User: The target is regulatory protein RecX from Piscirickettsiaceae.

Target sequence: MSRLRAGCFALLARREHSQRELRQKLKAKGFDEDDIDLLLEELSEKNWQSDERFAESYSRSRLLKGFGPVRIQYELKERGVNAVVDEVFEHAPDWQHVLSDLHTKKYGPEEPGDMKERAKRARFFQQKGFTHDMINQLFNQLT

Starting minibinder: MSEEEQREIIQSLERTIQRLAKKIQKAIAKAEAGENPEKNRSLAEILRAEKRGAEAILEAVKAEQ

A model of the two together, with the target as the first chain:
């Protein structure tokens, strides 16, 4: 087995990778781009590597860590997956419900006590990747 | 690929497969306990697909001797 194949299998042995991730990591190790492309085509054809499996695995992991759809979709795009985030799941999440659960876990069931606290919570959820409209809907539902 | 490199890859894959098996068991147990049962069954199916992928790679690495 070539050093290129061994390096690629070592990466995939740890977790799913997108083709873009593998290309970047293997190029950084000094392997030839044309050799990498031929290998990735073979592995994808044999279903040993799959951008689809990577996308769902990555997105599920990020969702469980409390990240929202906007951030997950951006992160997938950075990694070479241009799918709509809802489409990478077998069952698309109810993002409004995910946001509501996250709020309850972090702040409890009660609405912000004043506008300063409301803005602080909104910035936190926006950073997590939830939209302005979703956050406003969340706060309206608490009142 | 050296014999040492092959052994390290096999061991890494075996650890990954074992970790996935434990996560699948946890997801199934949560679903059976009534904790978000549809979500946890879906998670278990995703993890099973990942485990099958890792098992296919493990089989391929063993065959490359």
């Amino acid at each position: 087995m070539s050093r290129l194949r061994a390096g690629c299998f070592a990466l995939l042995a740890r977790r799913e990778h997108s083709q873009r991730e593998l290309r970047q990591k293997l190029k950084a190790k000094g392997f030839d781009e044309d050799d990498i492309d031929l290998l990735l085509e073979e592995l994808s054809e044999k279903n040993w590597q799959s951008d689809e499996r990577f996308a769902e695995s990555y997105s599920r992991s990020r969702l469980l860590k409390g990240f929202g759809p906007v951030r997950i979709q951006y992160e997938l795009k950075e990694r070479g997956v241009n799918a709509v985030v809802d489409e990478v799941f077998e069952h698309a999440p109810d993002w409004q419900h995910v946001l509501s659960d996250l709020h309850t876990k972090k702040y409890g069931p009660e609405e912000p006590g004043d506008m300063k606290e409301r803005a602080k919570r909104a910035r936190f959820f926006q950073q997590k990747g939830f939209t302005h409209d979703m956050i406003n809907q969340l706060f309206n539902q608490l009142t | 690929m050296s014999e040492e490199e092959q052994r390290e890859i096999i061991q890494s894959l075996e650890r990954t497969i074992q970790r996935l098996a434990k996560k699948i068991q946890k997801a199934i147990a949560k679903a059976e306990a009534g904790e978000n049962p549809e979500k946890n069954r879906s998670l278990a199916e995703i993890l099973r697909a990942e485990k099958r992928g890792a098992e296919a790679i493990l089989e391929a690495v063993k065959a490359e001797q």

Expert: Every structure and binding outcome here is a prediction from a modeled interface, not a measurement.

User: What happens on changing binder serine 12 to glutamine and glutamine 18 to arginine?

Expert: This mutant is predicted to be strongly advantageous and becomes the parent. In the binder's first helix, Ser12 only grazes target Ala13 and Arg14, whereas the longer Gln12 rests against both and hydrogen-bonds to Arg14. Position 18 has no stable target contact before or after. Glutamine's reach is a plausible explanation, but the two changes are not tested separately.

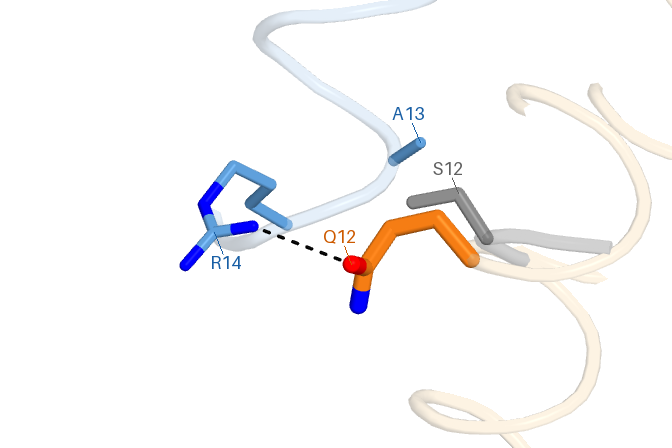
Binder serine 12 to glutamine is shown with target Ala13 and Arg14, the old side chain in gray, the new in orange and target residues in blue. In every panel, a dashed line is a polar contact in that particular model; only those that persist from model to model count as bonds in the text.

User: What about serine 42 to arginine with isoleucine 57 to methionine?

Expert: The pair is predicted to be severely damaging. In the parent's second helix, Ser42 brushes target Glu90 and His91, while Ile57 sits on a hydrophobic patch formed by target Phe9, Leu12 and Trp48. The mutant cannot be placed reliably on the target, so there are no new contacts to interpret.

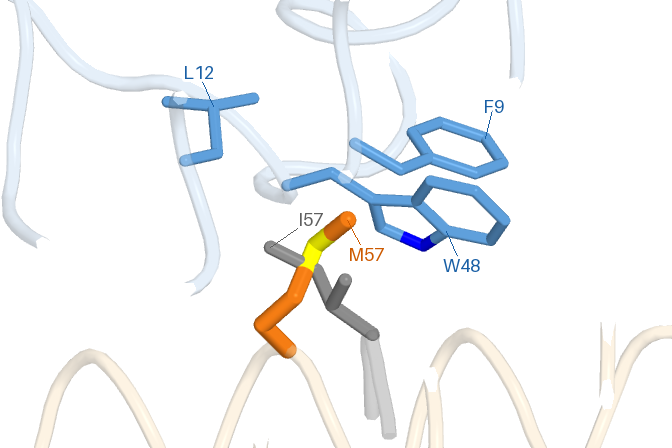
Binder isoleucine 57 to methionine appears with target Phe9, Leu12 and Trp48.

User: And alanine 49 to leucine?

Expert: It is predicted to be strongly damaging. Ala49, in the binder's second helix, lightly touches target Arg53. Leucine meets target Glu56 instead, and binder Ala60 gains target Phe9, but binder Ile9 and Gln12 lose packing against target Ala6, Phe9 and Ala13. Extra bulk on one helix may disturb how the other sits.

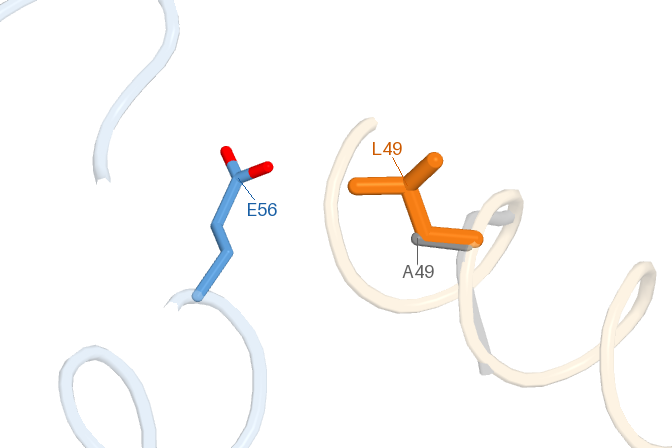
Binder alanine 49 to leucine is shown with target Glu56, the old binder overlaid on the new pose.

User: How do glutamate 5 to aspartate and glutamate 50 to arginine fare?

Expert: Together they are predicted to be damaging. Shortening binder Glu5 removes a faint contact with target Arg3. Binder Arg50 still lies against target Glu16 and adds a hydrogen bond to the backbone of target Leu12, but binder Leu43 loses target Arg60. The cost cannot be assigned to either change alone.

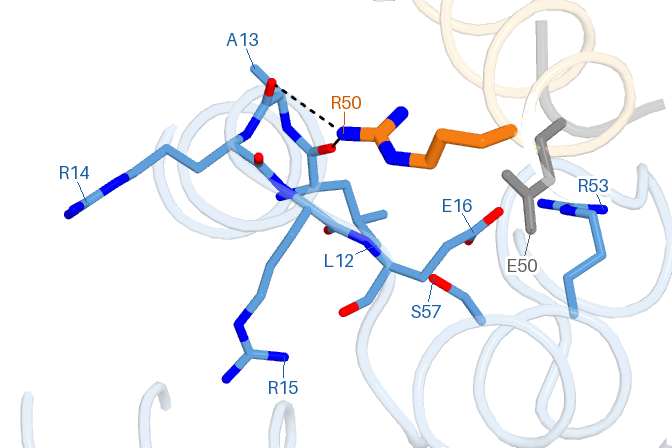
Binder glutamate 50 to arginine appears with target residues including Leu12, Glu16 and Ser57.

User: What of isoleucine 9 to methionine plus valine 61 to leucine?

Expert: A severely damaging effect is predicted. The parent's Ile9 lies against target Ala6, Phe9 and Ala10, and its Val61 against target Met1 and Phe9. No reliable arrangement emerges for the mutant. Both replacements are hydrophobic, which suggests that shape also matters for at least one of these positions.

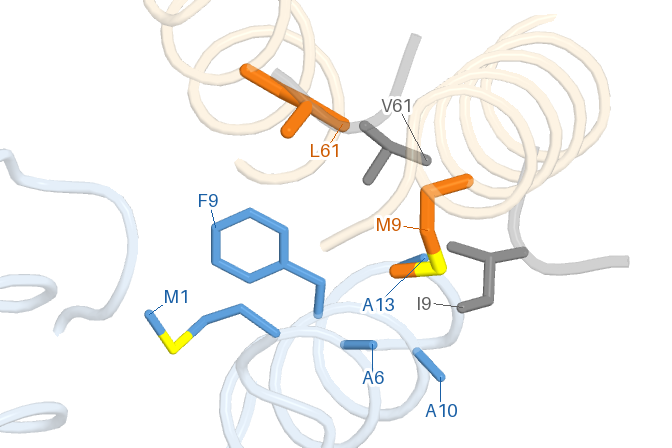
Binder isoleucine 9 to methionine and valine 61 to leucine appear with target Met1, Ala6, Phe9, Ala10 and Ala13.

User: What does valine 61 to tyrosine do?

Expert: This too is predicted to be severely damaging, again without a dependable model of the complex. A large aromatic ring may not fit where the compact valine meets target Met1 and Phe9.

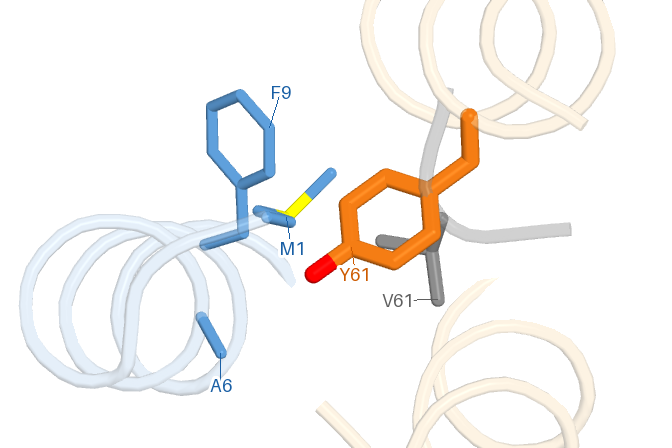
Binder valine 61 to tyrosine is shown with target Met1, Ala6 and Phe9.

User: And glutamate 5 to aspartate with serine 42 to lysine?

Expert: The combination is predicted to be damaging. Binder Lys42 turns a glancing contact with target Glu90 into packing and a salt bridge. However, binder Asp5 has no stable partner, and binder Ile9 loses target Phe9. Adding an attractive charge pair does not guarantee a better interface overall.

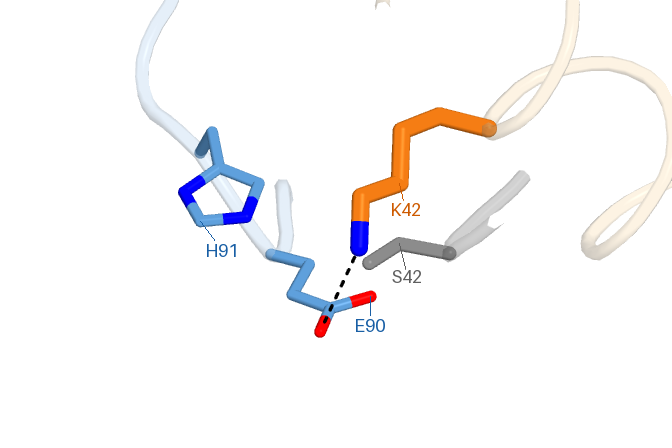
Binder serine 42 to lysine appears with target Glu90 and His91.

User: How does lysine 39 to histidine fare?

Expert: It is predicted to be damaging. Neither side chain makes a stable target contact from this position in the binder's second helix, so the contacts do not explain the result.

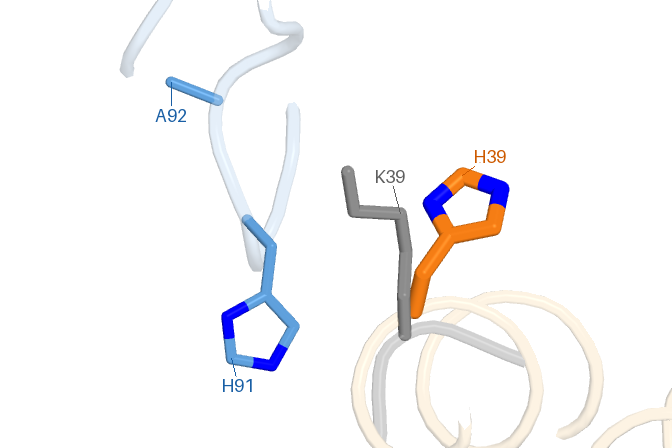
Binder lysine 39 to histidine is shown with target His91 and Ala92.

User: What about isoleucine 57 to threonine?

Expert: Threonine is predicted to be strongly damaging. Binder Thr57 touches target Leu12 and Ala13 and hydrogen-bonds to that leucine's backbone, but gives up target Phe9 and Trp48. The binder shifts, gaining contacts with target Arg60 and Leu64 while losing some first-helix packing and bringing its Glu38 near the similarly charged target Asp101. A small polar side chain probably suits the aromatic patch poorly.

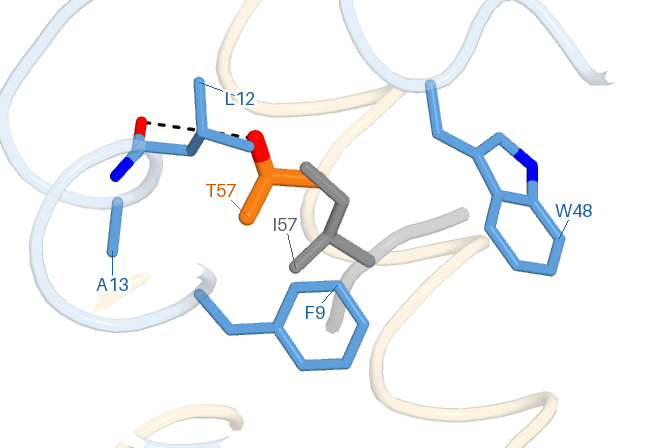
Binder isoleucine 57 to threonine appears with target Phe9, Leu12, Ala13 and Trp48.

User: What follows from serine 42 to phenylalanine with isoleucine 57 to valine?

Expert: This mutant is predicted to be strongly damaging. Binder Phe42 reaches target Leu63, Phe89 and Pro93, and binder Ile46 and Ala60 also gain packing. Yet binder Val57 keeps only target Leu12, losing Phe9 and Trp48. The new hydrophobic contacts may come at the expense of the fit farther along the helix.

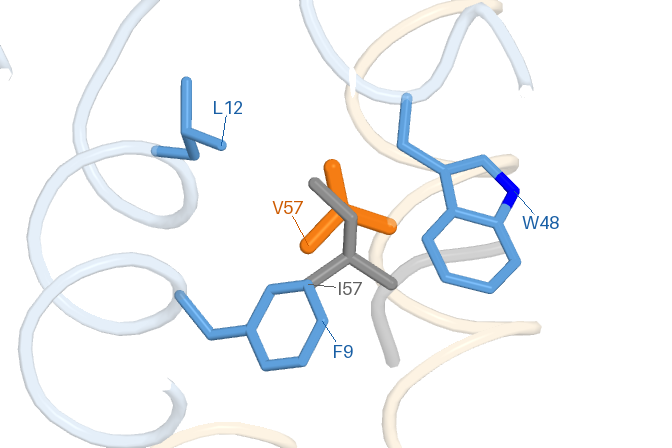
Binder isoleucine 57 to valine is shown with target Phe9, Leu12 and Trp48.

User: And methionine 1 to leucine?

Expert: The change is predicted to be tolerated, with no clear gain, so the parent stays. Binder Met1 touches target Met1 and Ala6, while leucine finds no lasting partner. Those contacts from the binder's terminal loop apparently contribute little.

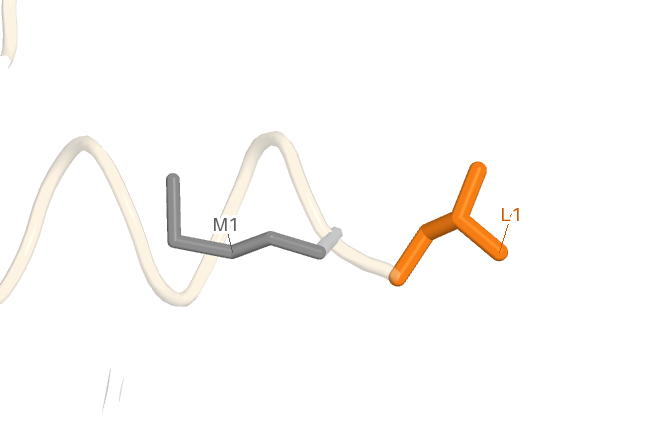
Binder methionine 1 to leucine is shown with the old binder overlaid on the new pose and no target residue near enough to draw.

User: What does isoleucine 57 to valine do alone?

Expert: On its own it is predicted to be damaging. Valine is one carbon smaller, and here it keeps target Phe9 and Trp48 but loses Leu12. Less complete coverage of the hydrophobic patch is the likely cost.

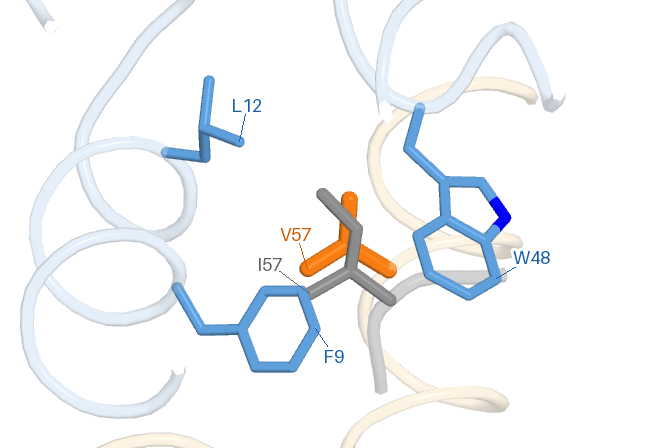
Binder isoleucine 57 to valine appears with target Phe9, Leu12 and Trp48.

User: How about leucine 43 to phenylalanine?

Expert: This is predicted to be advantageous, and Phe43 joins the parent. Both side chains extend from the binder's second helix to target Arg60. A flat aromatic ring can offer arginine a broader surface and a cation–pi attraction, which may explain a gain with the same partner.

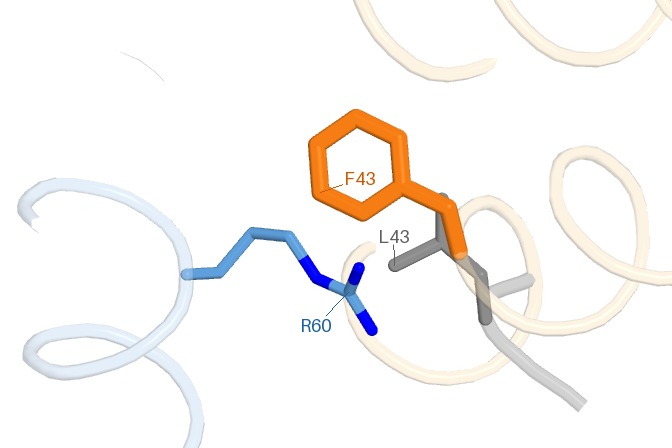
Binder leucine 43 to phenylalanine is shown with target Arg60.

User: And lysine 39 to leucine?

Expert: Leucine is predicted to be advantageous and is carried forward. Where lysine has no stable contact, binder Leu39 settles against target Leu63 and Leu64. Binder Phe43 also gains target Ser61, and binder Ile46 gains target Ser57. A nonpolar side chain seems to extend the interface onto this hydrophobic stretch of target helix.

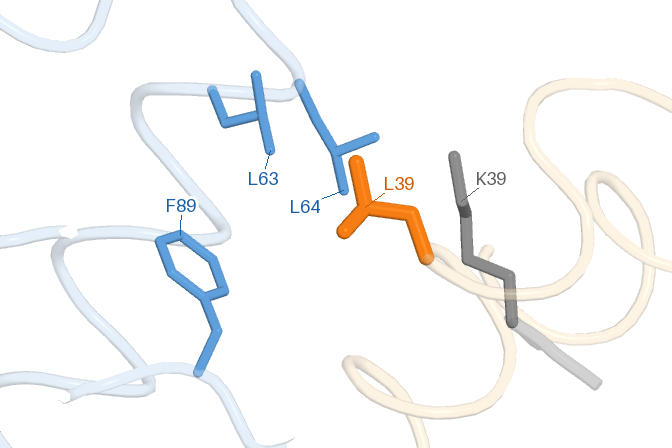
Binder lysine 39 to leucine appears with target Leu63, Leu64 and Phe89.

User: What happens with leucine 13 to phenylalanine?

Expert: The mutant is predicted to be tolerated, about level with the parent, which is retained. Leu13, in the binder's first helix, touches target Ala13, and the ring additionally reaches target Phe9 and Leu12. There appears to be room for it, but the added contacts bring no clear benefit.

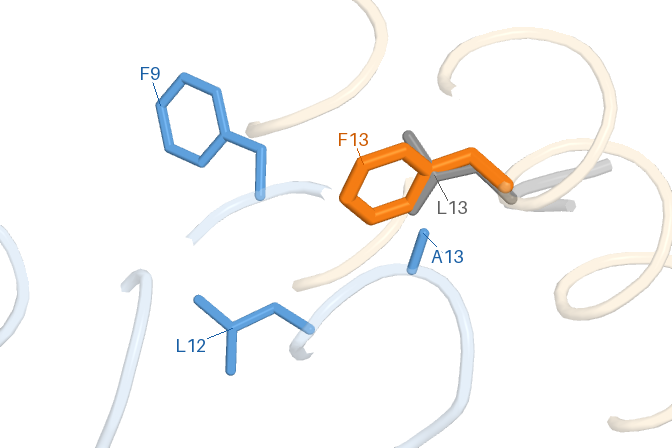
Binder leucine 13 to phenylalanine is shown with target Phe9, Leu12 and Ala13.

User: What about glutamate 45 to arginine with isoleucine 57 to valine?

Expert: The pair is predicted to be advantageous, and both changes enter the parent. Binder Glu45 sits near target Glu90, negative against negative. Arginine instead forms salt bridges with target Glu56 and Glu90 and a hydrogen bond to the backbone of target Val88. Binder Val57 again loses target Leu12. Elsewhere, binder Leu39 gains target Pro93 and binder Leu47 gains target Arg60, though binder Lys23 now brings a like charge near that arginine. Since valine alone is unfavorable in an earlier parent, the charge reversal probably supplies the gain, although it is not tested alone.

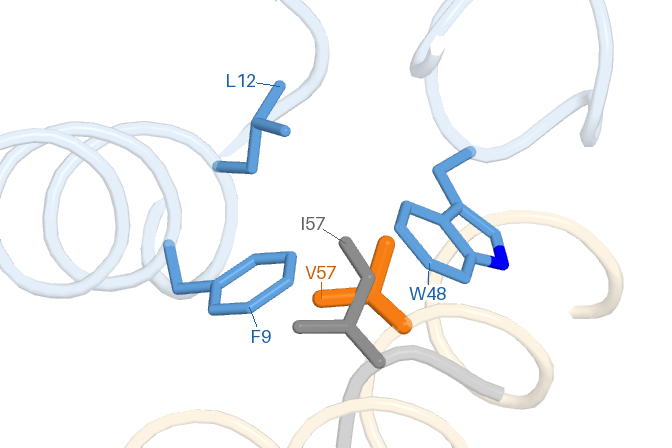
Binder isoleucine 57 to valine is drawn with target Phe9, Leu12 and Trp48.

User: How do alanine 49 to glutamine and valine 61 to isoleucine fare?

Expert: They are predicted to be damaging together. Binder Ala49 now rests against target Arg53, which glutamine only grazes. Binder Ile61 keeps target Phe9 and adds target Met1. Among other shifts, binder Leu47 loses target Arg60 while binder Arg45 comes close to that positive charge. Either enlargement could be disturbing the fit.

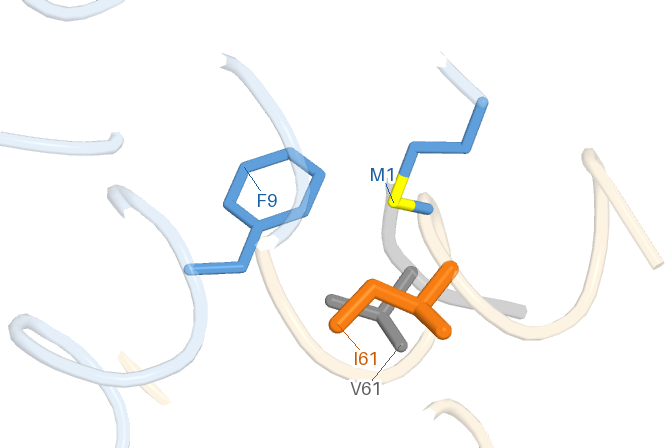
Binder valine 61 to isoleucine appears with target Met1 and Phe9.

User: And isoleucine 46 to tyrosine?

Expert: A damaging effect is predicted. Binder Ile46 lies against target Glu56 and Phe89. Tyrosine trades target Phe89 for Arg60 and hydrogen-bonds to the backbone of target Glu90. Meanwhile, binder Arg45 loses its salt bridge to target Glu56, and binder Leu47 loses target Arg60. The ring may cost its neighbors more than it contributes.

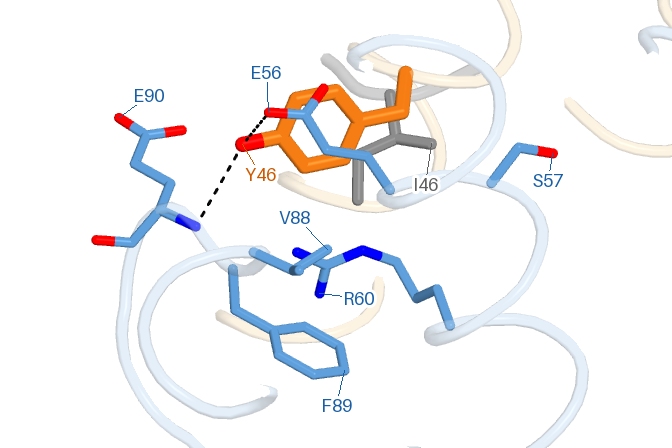
Binder isoleucine 46 to tyrosine is shown with target residues including Glu56, Arg60, Phe89 and Glu90.

User: What does alanine 60 to glycine do?

Expert: It is predicted to be tolerated, without improving on the parent, and is not kept. Near the end of the binder's second helix, Ala60 contacts target Phe9 and Trp48. Glycine merely brushes the tryptophan, and binder Val57 loses target Phe9. The methyl group seems dispensable despite this lost packing.

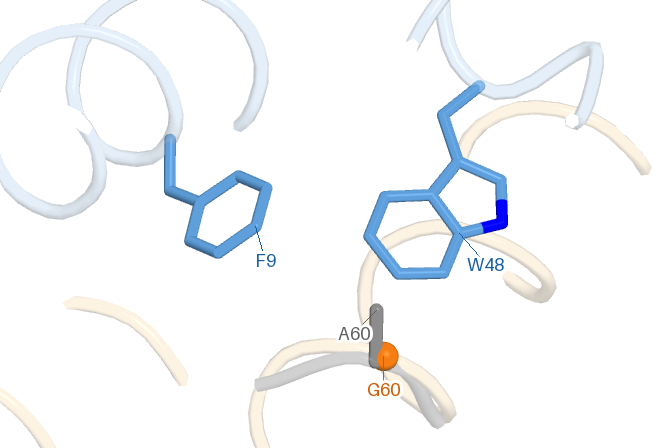
Binder alanine 60 to glycine appears with target Phe9 and Trp48.

User: Which design is best overall?

Expert: It combines serine 12 to glutamine, glutamine 18 to arginine, lysine 39 to leucine, leucine 43 to phenylalanine, glutamate 45 to arginine and isoleucine 57 to valine. Together these are predicted to be strongly advantageous over the start, with a confidently modeled interface.

Final sequence: MSEEEQREIIQQLERTIRRLAKKIQKAIAKAEAGENPELNRSFARILRAEKRGAEAVLEAVKAEQ

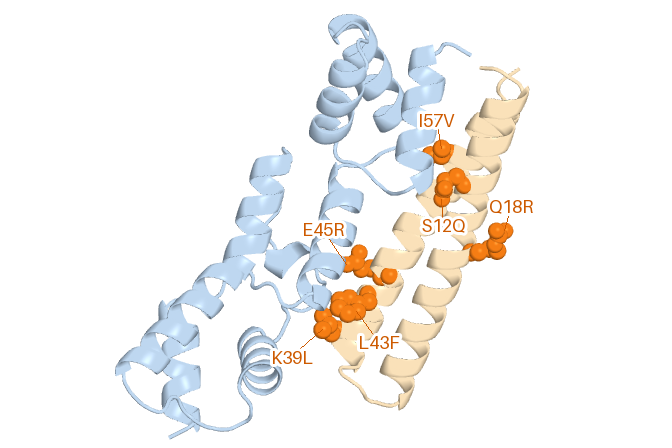
The whole final complex shows the target in pale blue, the binder in pale orange and the side chains that differ from the start as orange spheres.

User: What does this target want from a binder?

Expert: The predictions favor closely fitting hydrophobic side chains around target Phe9 and Trp48, supplied by binder Ile9, Val61 and position 57. Isoleucine does better than valine at 57 in the direct comparison, even though the best design carries valine. Along the first helix, polar side chains with enough reach appear to suit target Ala13 and Arg14: binder Gln12 lies against both, while binder Thr16 and Arg19 hydrogen-bond to their backbone.

On the second helix, the predictions favor a nonpolar Leu39, which ends up against target Pro93, and an aromatic Phe43, which meets target Arg60, Leu63, Leu64 and Phe89. They also appear to favor a positive charge at binder position 45, bridging target Glu56 and Glu90, with isoleucine kept beside it at 46.

They disfavor threonine at binder position 57, leucine at 49, histidine at 39 and tyrosine at 46 or 61. More broadly, they argue against gaining a new contact at the expense of established ones, especially the packing around target Phe9.